Client: How does my starting antibody Fv sit on its target, the thiosulfate sulfurtransferase GlpE from a Gammaproteobacteria bacterium?

Target: MNFTRISVEEAAELIRENPGTVQIADIRDDESFETRHIDSAVHLHNSNLPEFLEQGNLEEPLLVYCYHGNMSQSAAAFFAEQGFKQAFSIDGGFEAWELLKQQA

Starting design: VH: QLQLQESGPGLVKPSETLTLTCTVSGGSRFRINQYYVWIRQPPGKGLEWIGHIDFFGFTDYNPSLKSRVTVSVDTSKNQFSLKLNSVAATDTALYYCARFSSSDSEDRRDIWGQGTLVTVSS VL: QSALTQPASVSGSPGQSITISCTGTSSELGDGYYLSWYQQHPGKAPELMIYKVSKRPSGVSDRFSGSKSGNTASLTISGLQAEDEADYYCSSGSDDDPGVFGGGTKLTVL

Predicted structure:
């Protein structure tokens, strides 16, 4: 199964148009997540990955992001292989997300 | 205290396959946000990236080596490995394993092994 | 994969400041997010001295500083000491490529 790369603008629109149903996974380190993250994102790490897979909704969109958009592609591909029908990696990661939000 | 240690043969014959293993110890587990990297340094020369693998098994390789290299990970053993096919004298080098972070945190840490010398000779 | 360009050697006297340059293309260096500097003493593994252009990891002396202007990155070492004699490598990468090292610079303290 393949994942899809998505821009920060498209990701923001997807969240806005699907309130309460878009799943968001942040794969950055603990300190980065605790400092600032996308609203409603789940901090995904080694110990909670099995629970996330069990409780995730395979039919609804999953947005995955990291610092800059590299590692999240691997993660999104992994989630697609686990059955997520709409697994997305956010291009530019949290860095691009923050720049987008500063413009608003 | 996290430590990385390379292991494998010190001598390999031309045209054979070099296999090296890096063991990660010190209580750390492999983490999603980190890269597992191989780097080499020919005697008297500079550093050269070989390739890396992440937690999910996604690999990326130096284009000049890509046709001959495989990096793999075994998280259950806290190990990752380098396989370099069809070695030649120009593959003689000190081989390092490392764990790099792509974190934007203020306390970035890159952890290197001590290196292992591999000589390609008949 | 492109190589980053560094001078083969630089030298300075104890107490002086020196600067080591690292030149690449705009795509190789970008905004410096992946730009790092490593110090390597003989027989030792490289050590990270600077990342993200100018940030120092914990434990690295503030005598080491980094900067970037256009397509040239610089490592500056102030108050040179004998133990600063080593090889220095810049490194950079991108989201789509593995990292690349510069050719290295031998620093001699006279």

Consultant: The structures and binding outcomes here are all computed predictions, not measurements. Numbering is sequential along each chain, with no antibody scheme. HC and LC mark the binder's heavy and light chains; unmarked residues are the target's.

In CDR-H1, HC Ile32 rests against Ile27, His45 and Asn46, HC Asn33 hydrogen-bonds to Tyr67, and HC Tyr35 meets Met71. CDR-H2 faces a helix, where HC Asp54 hydrogen-bonds to Ser74, HC Phe58 leans on that serine, and HC Phe56 covers Ser74, Ala75 and Phe78. In CDR-H3, HC Ser102 and HC Ser103 touch Tyr67, the latter also hydrogen-bonding to Asp29. LC Tyr33 and LC Asp95 engage the His68 loop.

Client: The first step is HC I32T with HC Y35W. The isoleucine touches Ile27, His45 and Asn46, and the tyrosine Met71. Keep or toss, binding-wise?

Consultant: Toss; predicted binding worsens. The pose shifts, and HC Thr32 trades the isoleucine's packing for a hydrogen bond to the Ile27 backbone, while HC Trp35 still meets Met71. The lost nonpolar contact may matter, but neither mutation is isolated.

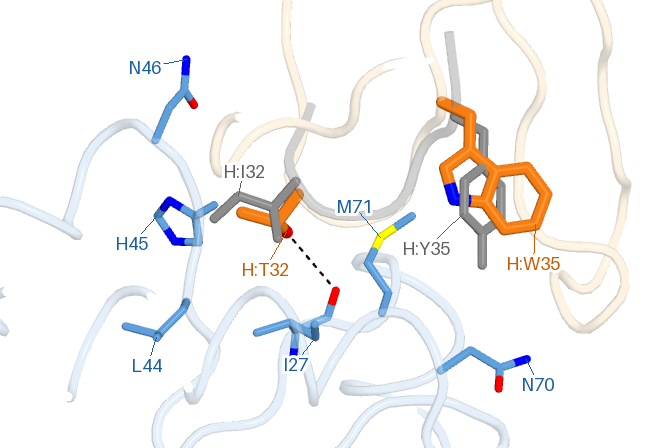
HC I32T and HC Y35W near Ile27, His45, Asn46 and Met71, with old side chains gray, new ones orange and target residues blue. Each close-up shows one of several predicted models, with close polar atoms joined by dashes; the text counts only contacts that most of the models share.

Client: HC Phe56 covers Ser74, Ala75 and Phe78, and LC Asp95 hydrogen-bonds with His68 and Asn70. How's binding affected by HC F56Q plus LC D95H?

Consultant: Negatively, in the prediction. The binder moves, with HC Gln56 touching Ser74 and Phe78 and hydrogen-bonding to Glu81, while LC His95 finds no lasting partner. Losing either the aromatic ring or the aspartate's hydrogen bonds could be responsible.

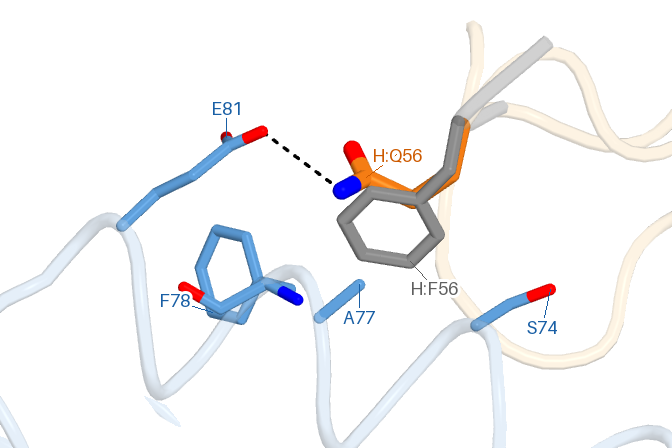
HC F56Q near Ser74, Phe78 and Glu81, with the old binder laid onto the new pose.

Client: HC Phe30 makes a backbone hydrogen bond to Asn46, which HC Ile32 also holds. After HC F30T and HC I32T, does the binder attach better?

Consultant: No, it is predicted to attach less well. HC Thr30 only grazes Asn46. HC Thr32 keeps His45 and bonds to the Ile27 backbone, but lets go of Asn46. Together they probably loosen CDR-H1's hold there.

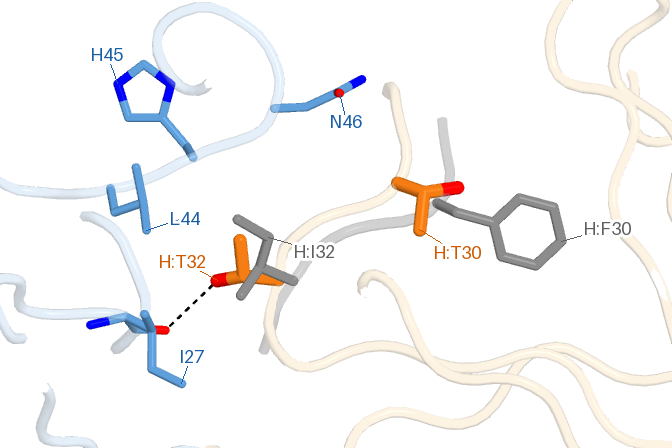
HC F30T and HC I32T beside Ile27, His45 and Asn46.

Client: Assess whether HC F56M alone, replacing the ring on Ser74, Ala75 and Phe78, damages binding.

Consultant: It does; modelled binding suffers badly. HC Met56 touches Ser74, Ala77 and Phe78 but misses Ala75. The pose shifts, costing CDR-H1 contacts with His45 and Asn46. A flexible chain, though hydrophobic, seems a poor substitute for a flat ring against this helix.

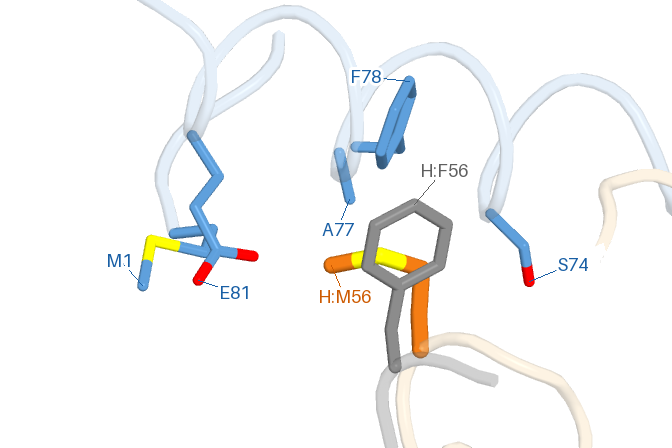
HC F56M near Ser74, Ala77 and Phe78, with the old binder superimposed on the new pose.

Client: HC Asn33 hydrogen-bonds to Tyr67. Is HC N33V together with HC F56M harmful or helpful to the complex?

Consultant: Very harmful, by the prediction. No reliable pose emerges, so there are no contacts to interpret. HC F56M is already very damaging alone, which leaves the valine's share unknown.

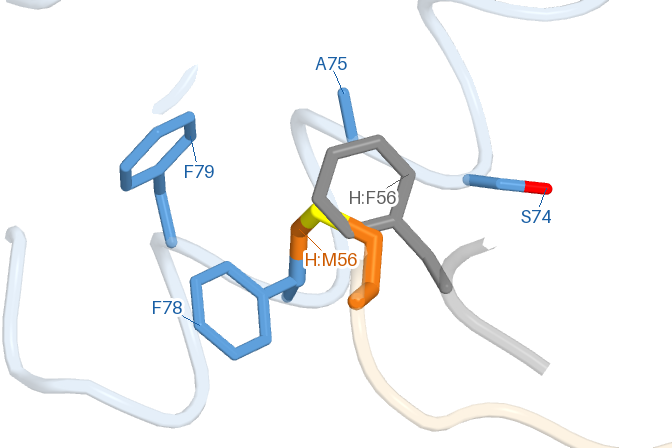
HC F56M with Ser74, Ala75, Phe78 and Phe79.

Client: HC N33L by itself also replaces that partner of Tyr67. Keep or toss?

Consultant: Toss; computed binding worsens. HC Leu33 lies against Arg28 and Met71, without the hydrogen bond, and HC Ile32 stops packing against Asn46. A bulky hydrophobic side chain may fit poorly here even though it finds contacts.

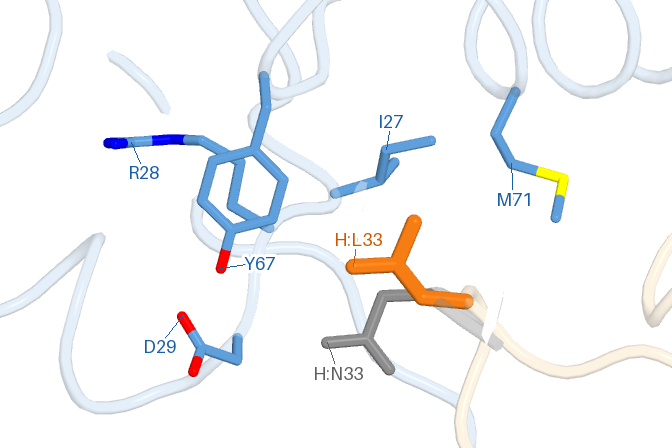
HC N33L among Arg28, Tyr67 and Met71.

Client: HC Phe55 only brushes Asn46 and Leu49. How's binding affected by HC F55K?

Consultant: Very negatively, the prediction says, and the binder has no trustworthy placement. Such light contacts don't explain so large a loss. Perhaps a charge is unwelcome near Leu49, or the ring helps shape CDR-H2.

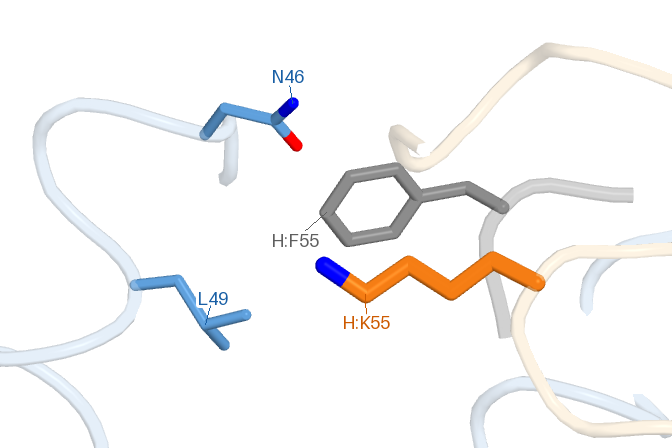
HC F55K beside Asn46 and Leu49.

Client: HC F56Y adds a hydroxyl to the ring on Ser74, Ala75 and Phe78. Does the binder attach better than before?

Consultant: No, it is expected to attach less well. HC Tyr56 keeps those partners and adds Met71, so its own contacts don't explain the decline. One possibility is that the hydroxyl gives up water without gaining a hydrogen bond to the target.

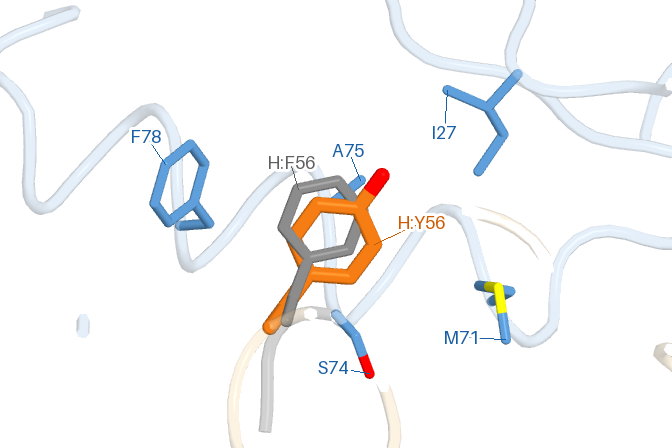
HC F56Y against Met71, Ser74, Ala75 and Phe78.

Client: Back at the asparagine that bonds to Tyr67, assess whether HC N33I damages binding.

Consultant: It does; predicted binding suffers. HC Ile33 nestles against Ile27, Tyr67 and Met71, but HC Ile32 loses both its packing and its backbone hydrogen bond with Asn46. As with leucine, hydrophobic bulk here appears to give no net benefit.

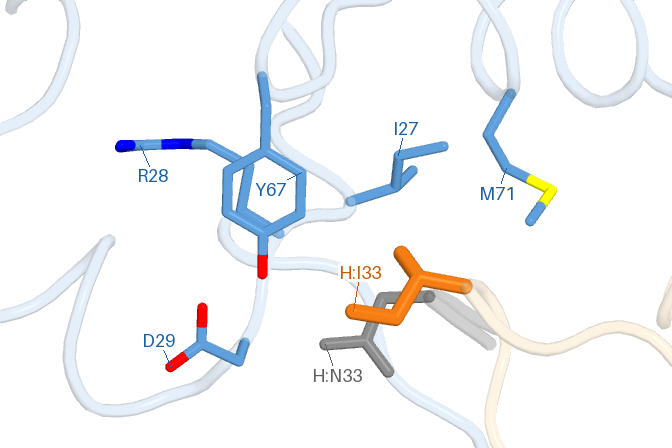
HC N33I among Ile27, Tyr67 and Met71.

Client: HC Tyr35 rests on Met71. Is HC Y35H harmful or helpful?

Consultant: Harmful, as modelled. HC His35 makes no consistent target contact, and HC Asn33 meets Met71 instead. That replacement may not make up for the contact lost at HC position 35. The starting design is still the best design so far.

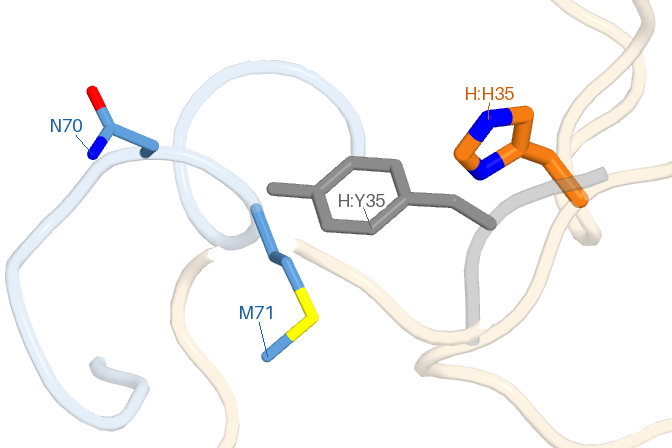
HC Y35H near Asn70 and Met71.

Client: HC Asn33 bonds to Tyr67, and HC Ser102 lies against it. HC N33G with HC S102D: keep or toss?

Consultant: Keep; predicted binding improves, making this the best design so far. HC Gly33 only skims Met71, and HC Asp102 hardly reaches Tyr67, but HC Phe55 settles onto Asn46 and Leu49. Glycine may give the loops room to seat themselves, though neither mutation can be credited alone.

The bond from HC Ser103 to Asp29 disappears, as does the packing of HC Ile32 on Asn46 and LC Asp95 on His68. Several losing steps share those losses, so they are unlikely to explain those outcomes by themselves.

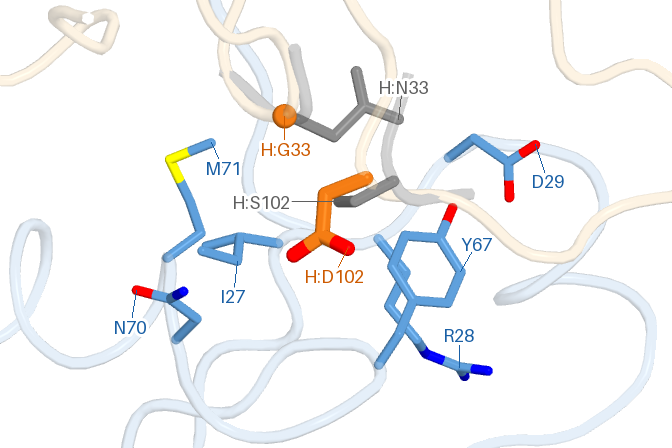
HC N33G and HC S102D near Asp29, Tyr67 and Met71.

Client: With both mutations carried forward, how's binding affected by HC F55Y, at the ring now on Asn46 and Leu49?

Consultant: It isn't, really; the prediction is about the same. HC Tyr55 keeps Asn46 but not Leu49. Set beside the lysine result, this suggests that an aromatic ring suits the site, with or without a hydroxyl. Phenylalanine stays.

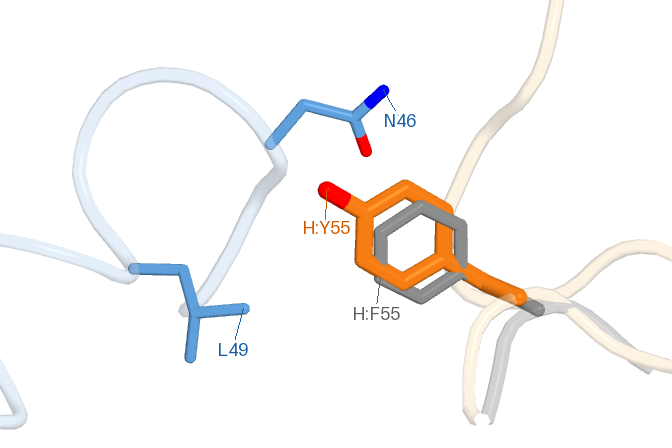
HC F55Y beside Asn46 and Leu49.

Client: HC Asp102 and HC Asp104 both make only glancing contact with Tyr67. After HC D102Y and HC D104F, does the binder attach better?

Consultant: No, it is predicted to attach far less well. The pose changes, HC Tyr102 has no stable partner, and HC Phe104 scarcely reaches Asp29. The rings find little to cover, so this stretch of CDR-H3 may be better off small and polar or acidic.

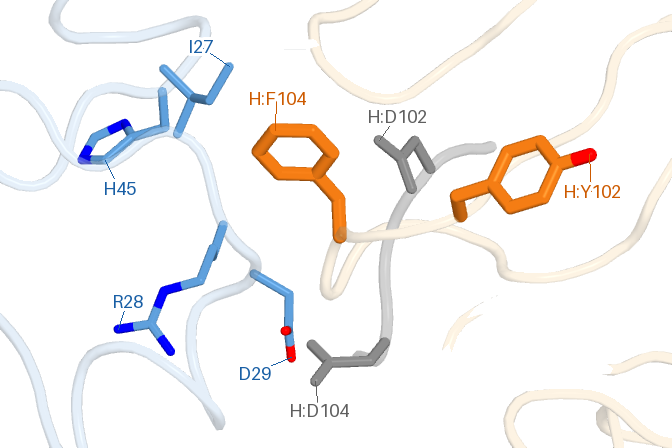
HC D102Y and HC D104F near Arg28, Asp29 and His45, with the old binder laid onto the new pose.

Client: HC Tyr35 and HC Asp54 both touch Met71, and the aspartate hydrogen-bonds to Ser74. Assess whether HC Y35V with HC D54Y damages binding.

Consultant: It does; computed binding suffers greatly. HC Val35 falls out of steady contact, while HC Tyr54 presses on Met71 and Ser74 without the hydrogen bond. A carboxylate is a good acceptor for a serine hydroxyl, so its loss is a plausible cause, but the valine may contribute too.

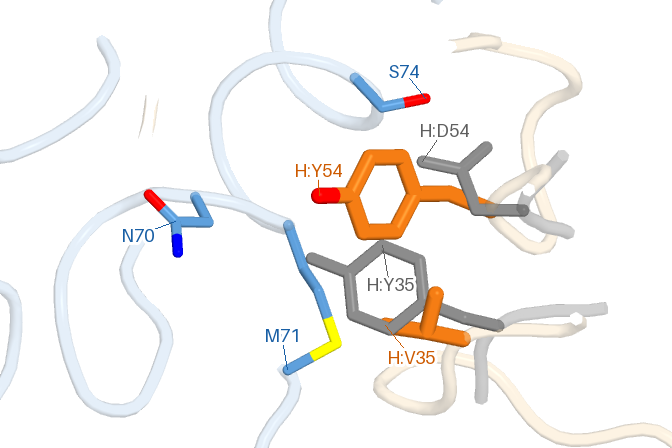
HC Y35V and HC D54Y near Asn70, Met71 and Ser74.

Client: HC Ile32 sits on Ile27 and His45, with a backbone bond to Asn46, while LC Ser94 has no regular contact. Is HC I32S with LC S94H harmful or helpful?

Consultant: Strongly harmful, in the model. The binder repositions: HC Ser32 lands on Asp29, LC His94 just brushes Asn70, and HC Asp54 loses its bond to Ser74. Like the threonine steps, this suggests that HC position 32 needs a hydrophobic side chain, though each includes a second mutation.

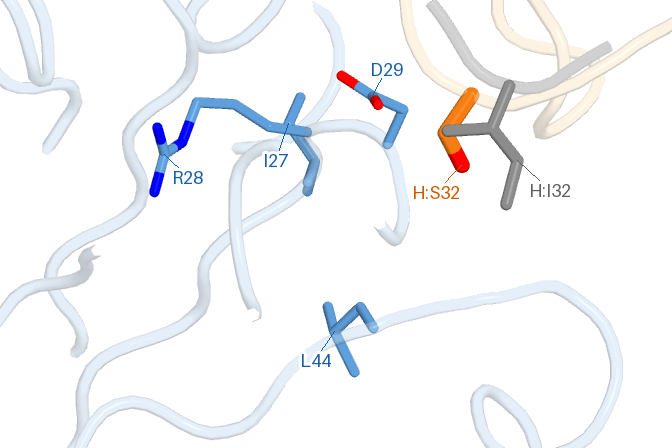
HC I32S near Ile27, Asp29 and Leu44, with the old binder superimposed on the new pose.

Client: HC Y35D replaces the tyrosine on Met71 with aspartate. Keep or toss?

Consultant: Keep; binding is predicted to improve, and this becomes the best design so far. HC Asp35 still touches Met71, unlike histidine or valine. Elsewhere, HC Arg31 gains a salt bridge to Asp30, HC Ile32 reaches Leu49, and LC Asp31 hydrogen-bonds to His68, although HC Phe55 leaves Leu49 and HC Phe56 leaves Ser74. Aspartate is no natural partner for methionine, so the benefit is probably indirect, with the surrounding loops settling differently.

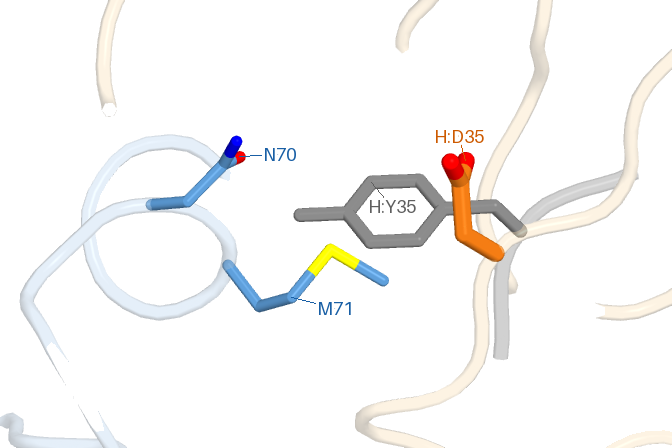
HC Y35D beside Asn70 and Met71.

Client: In that design, HC Asp60 has no persistent target contact, and HC Asp104 lies near Glu95, another negative charge. How's binding affected by HC D60N plus HC D104R?

Consultant: Very negatively, as computed. HC Asn60 remains unengaged, and HC Arg104 lies against Tyr67 without pairing with Glu95. The salt bridge to Asp30 goes, along with the contacts from HC Ile32 to Leu49 and HC Asp35 to Met71. The disturbance seems to spread to CDR-H1.

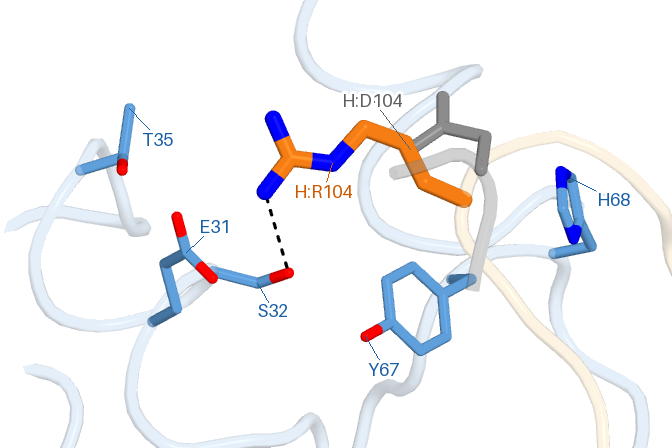
HC D104R near Glu31, Tyr67 and His68.

Client: Take HC D104R alone, at that same aspartate near Glu95. Does the binder attach better than the best design so far?

Consultant: No, it is expected to attach far less well, so the arginine is enough to do the damage. It merely grazes Tyr67, while HC Asp102 loses Tyr67, LC Asp31 loses its bond to His68, and HC Ile32 leaves Leu49. Reversing the charge yields no salt bridge, and the long side chain may unsettle its neighbors.

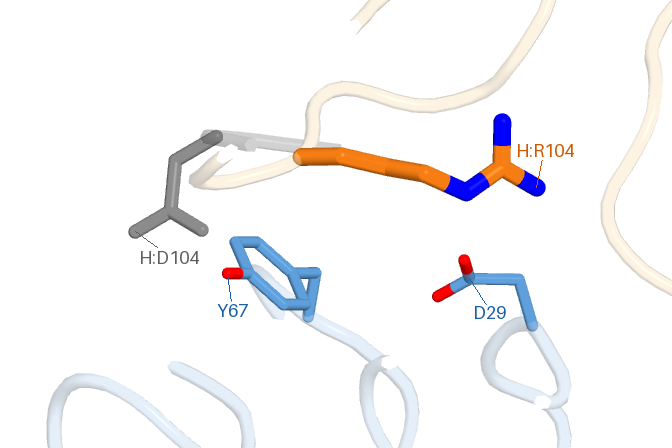
HC D104R near Asp29 and Tyr67.

Client: Which design comes out best overall?

Consultant: The one carrying HC N33G, HC Y35D and HC S102D. Its predicted binding is far better than the starting design's, and its interface is modelled with confidence.

Final design: VH: QLQLQESGPGLVKPSETLTLTCTVSGGSRFRIGQDYVWIRQPPGKGLEWIGHIDFFGFTDYNPSLKSRVTVSVDTSKNQFSLKLNSVAATDTALYYCARFSDSDSEDRRDIWGQGTLVTVSS VL: QSALTQPASVSGSPGQSITISCTGTSSELGDGYYLSWYQQHPGKAPELMIYKVSKRPSGVSDRFSGSKSGNTASLTISGLQAEDEADYYCSSGSDDDPGVFGGGTKLTVL

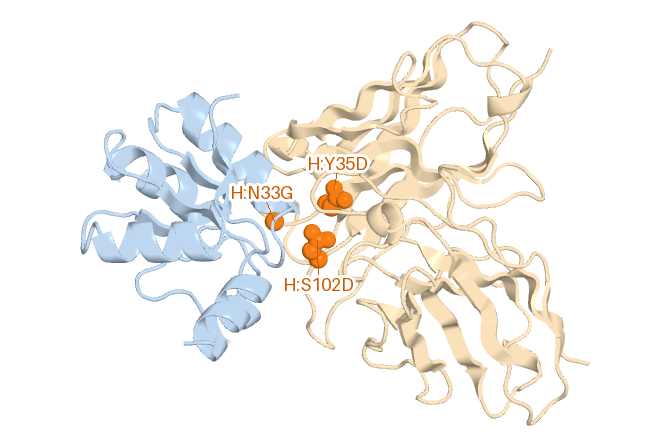
The whole final complex, with the target pale blue, the binder pale orange, and the changes HC N33G, HC Y35D and HC S102D as orange spheres.

Client: What does this target want from a binder?

Consultant: The predictions favor hydrophobic anchors with polar contacts around them. HC Ile32 covers Ile27, His45, Asn46 and Leu49. HC Phe56 and HC Phe58 lie on the helix around Phe78, HC Asp54 bonds to Ser74, and HC position 55 takes phenylalanine or tyrosine beside Asn46. The predictions also favor aspartate at HC position 35, and HC Gly33 and HC Asp102 as a pair.

Around these, LC Tyr33, LC Asp31 and LC Asp95 hold His68, and salt bridges join HC Arg31 to Asp30, LC Lys52 to Glu95 and LC Asp96 to Arg5, though no step isolates their worth.

The predictions argue against replacing HC Phe56, even with tyrosine, and against hydrophobic bulk at HC position 33, histidine at HC position 35, lysine at HC position 55 and arginine at HC position 104. Less directly, paired mutations count against small polar residues at HC position 32 and aromatic rings at HC positions 54, 102 and 104.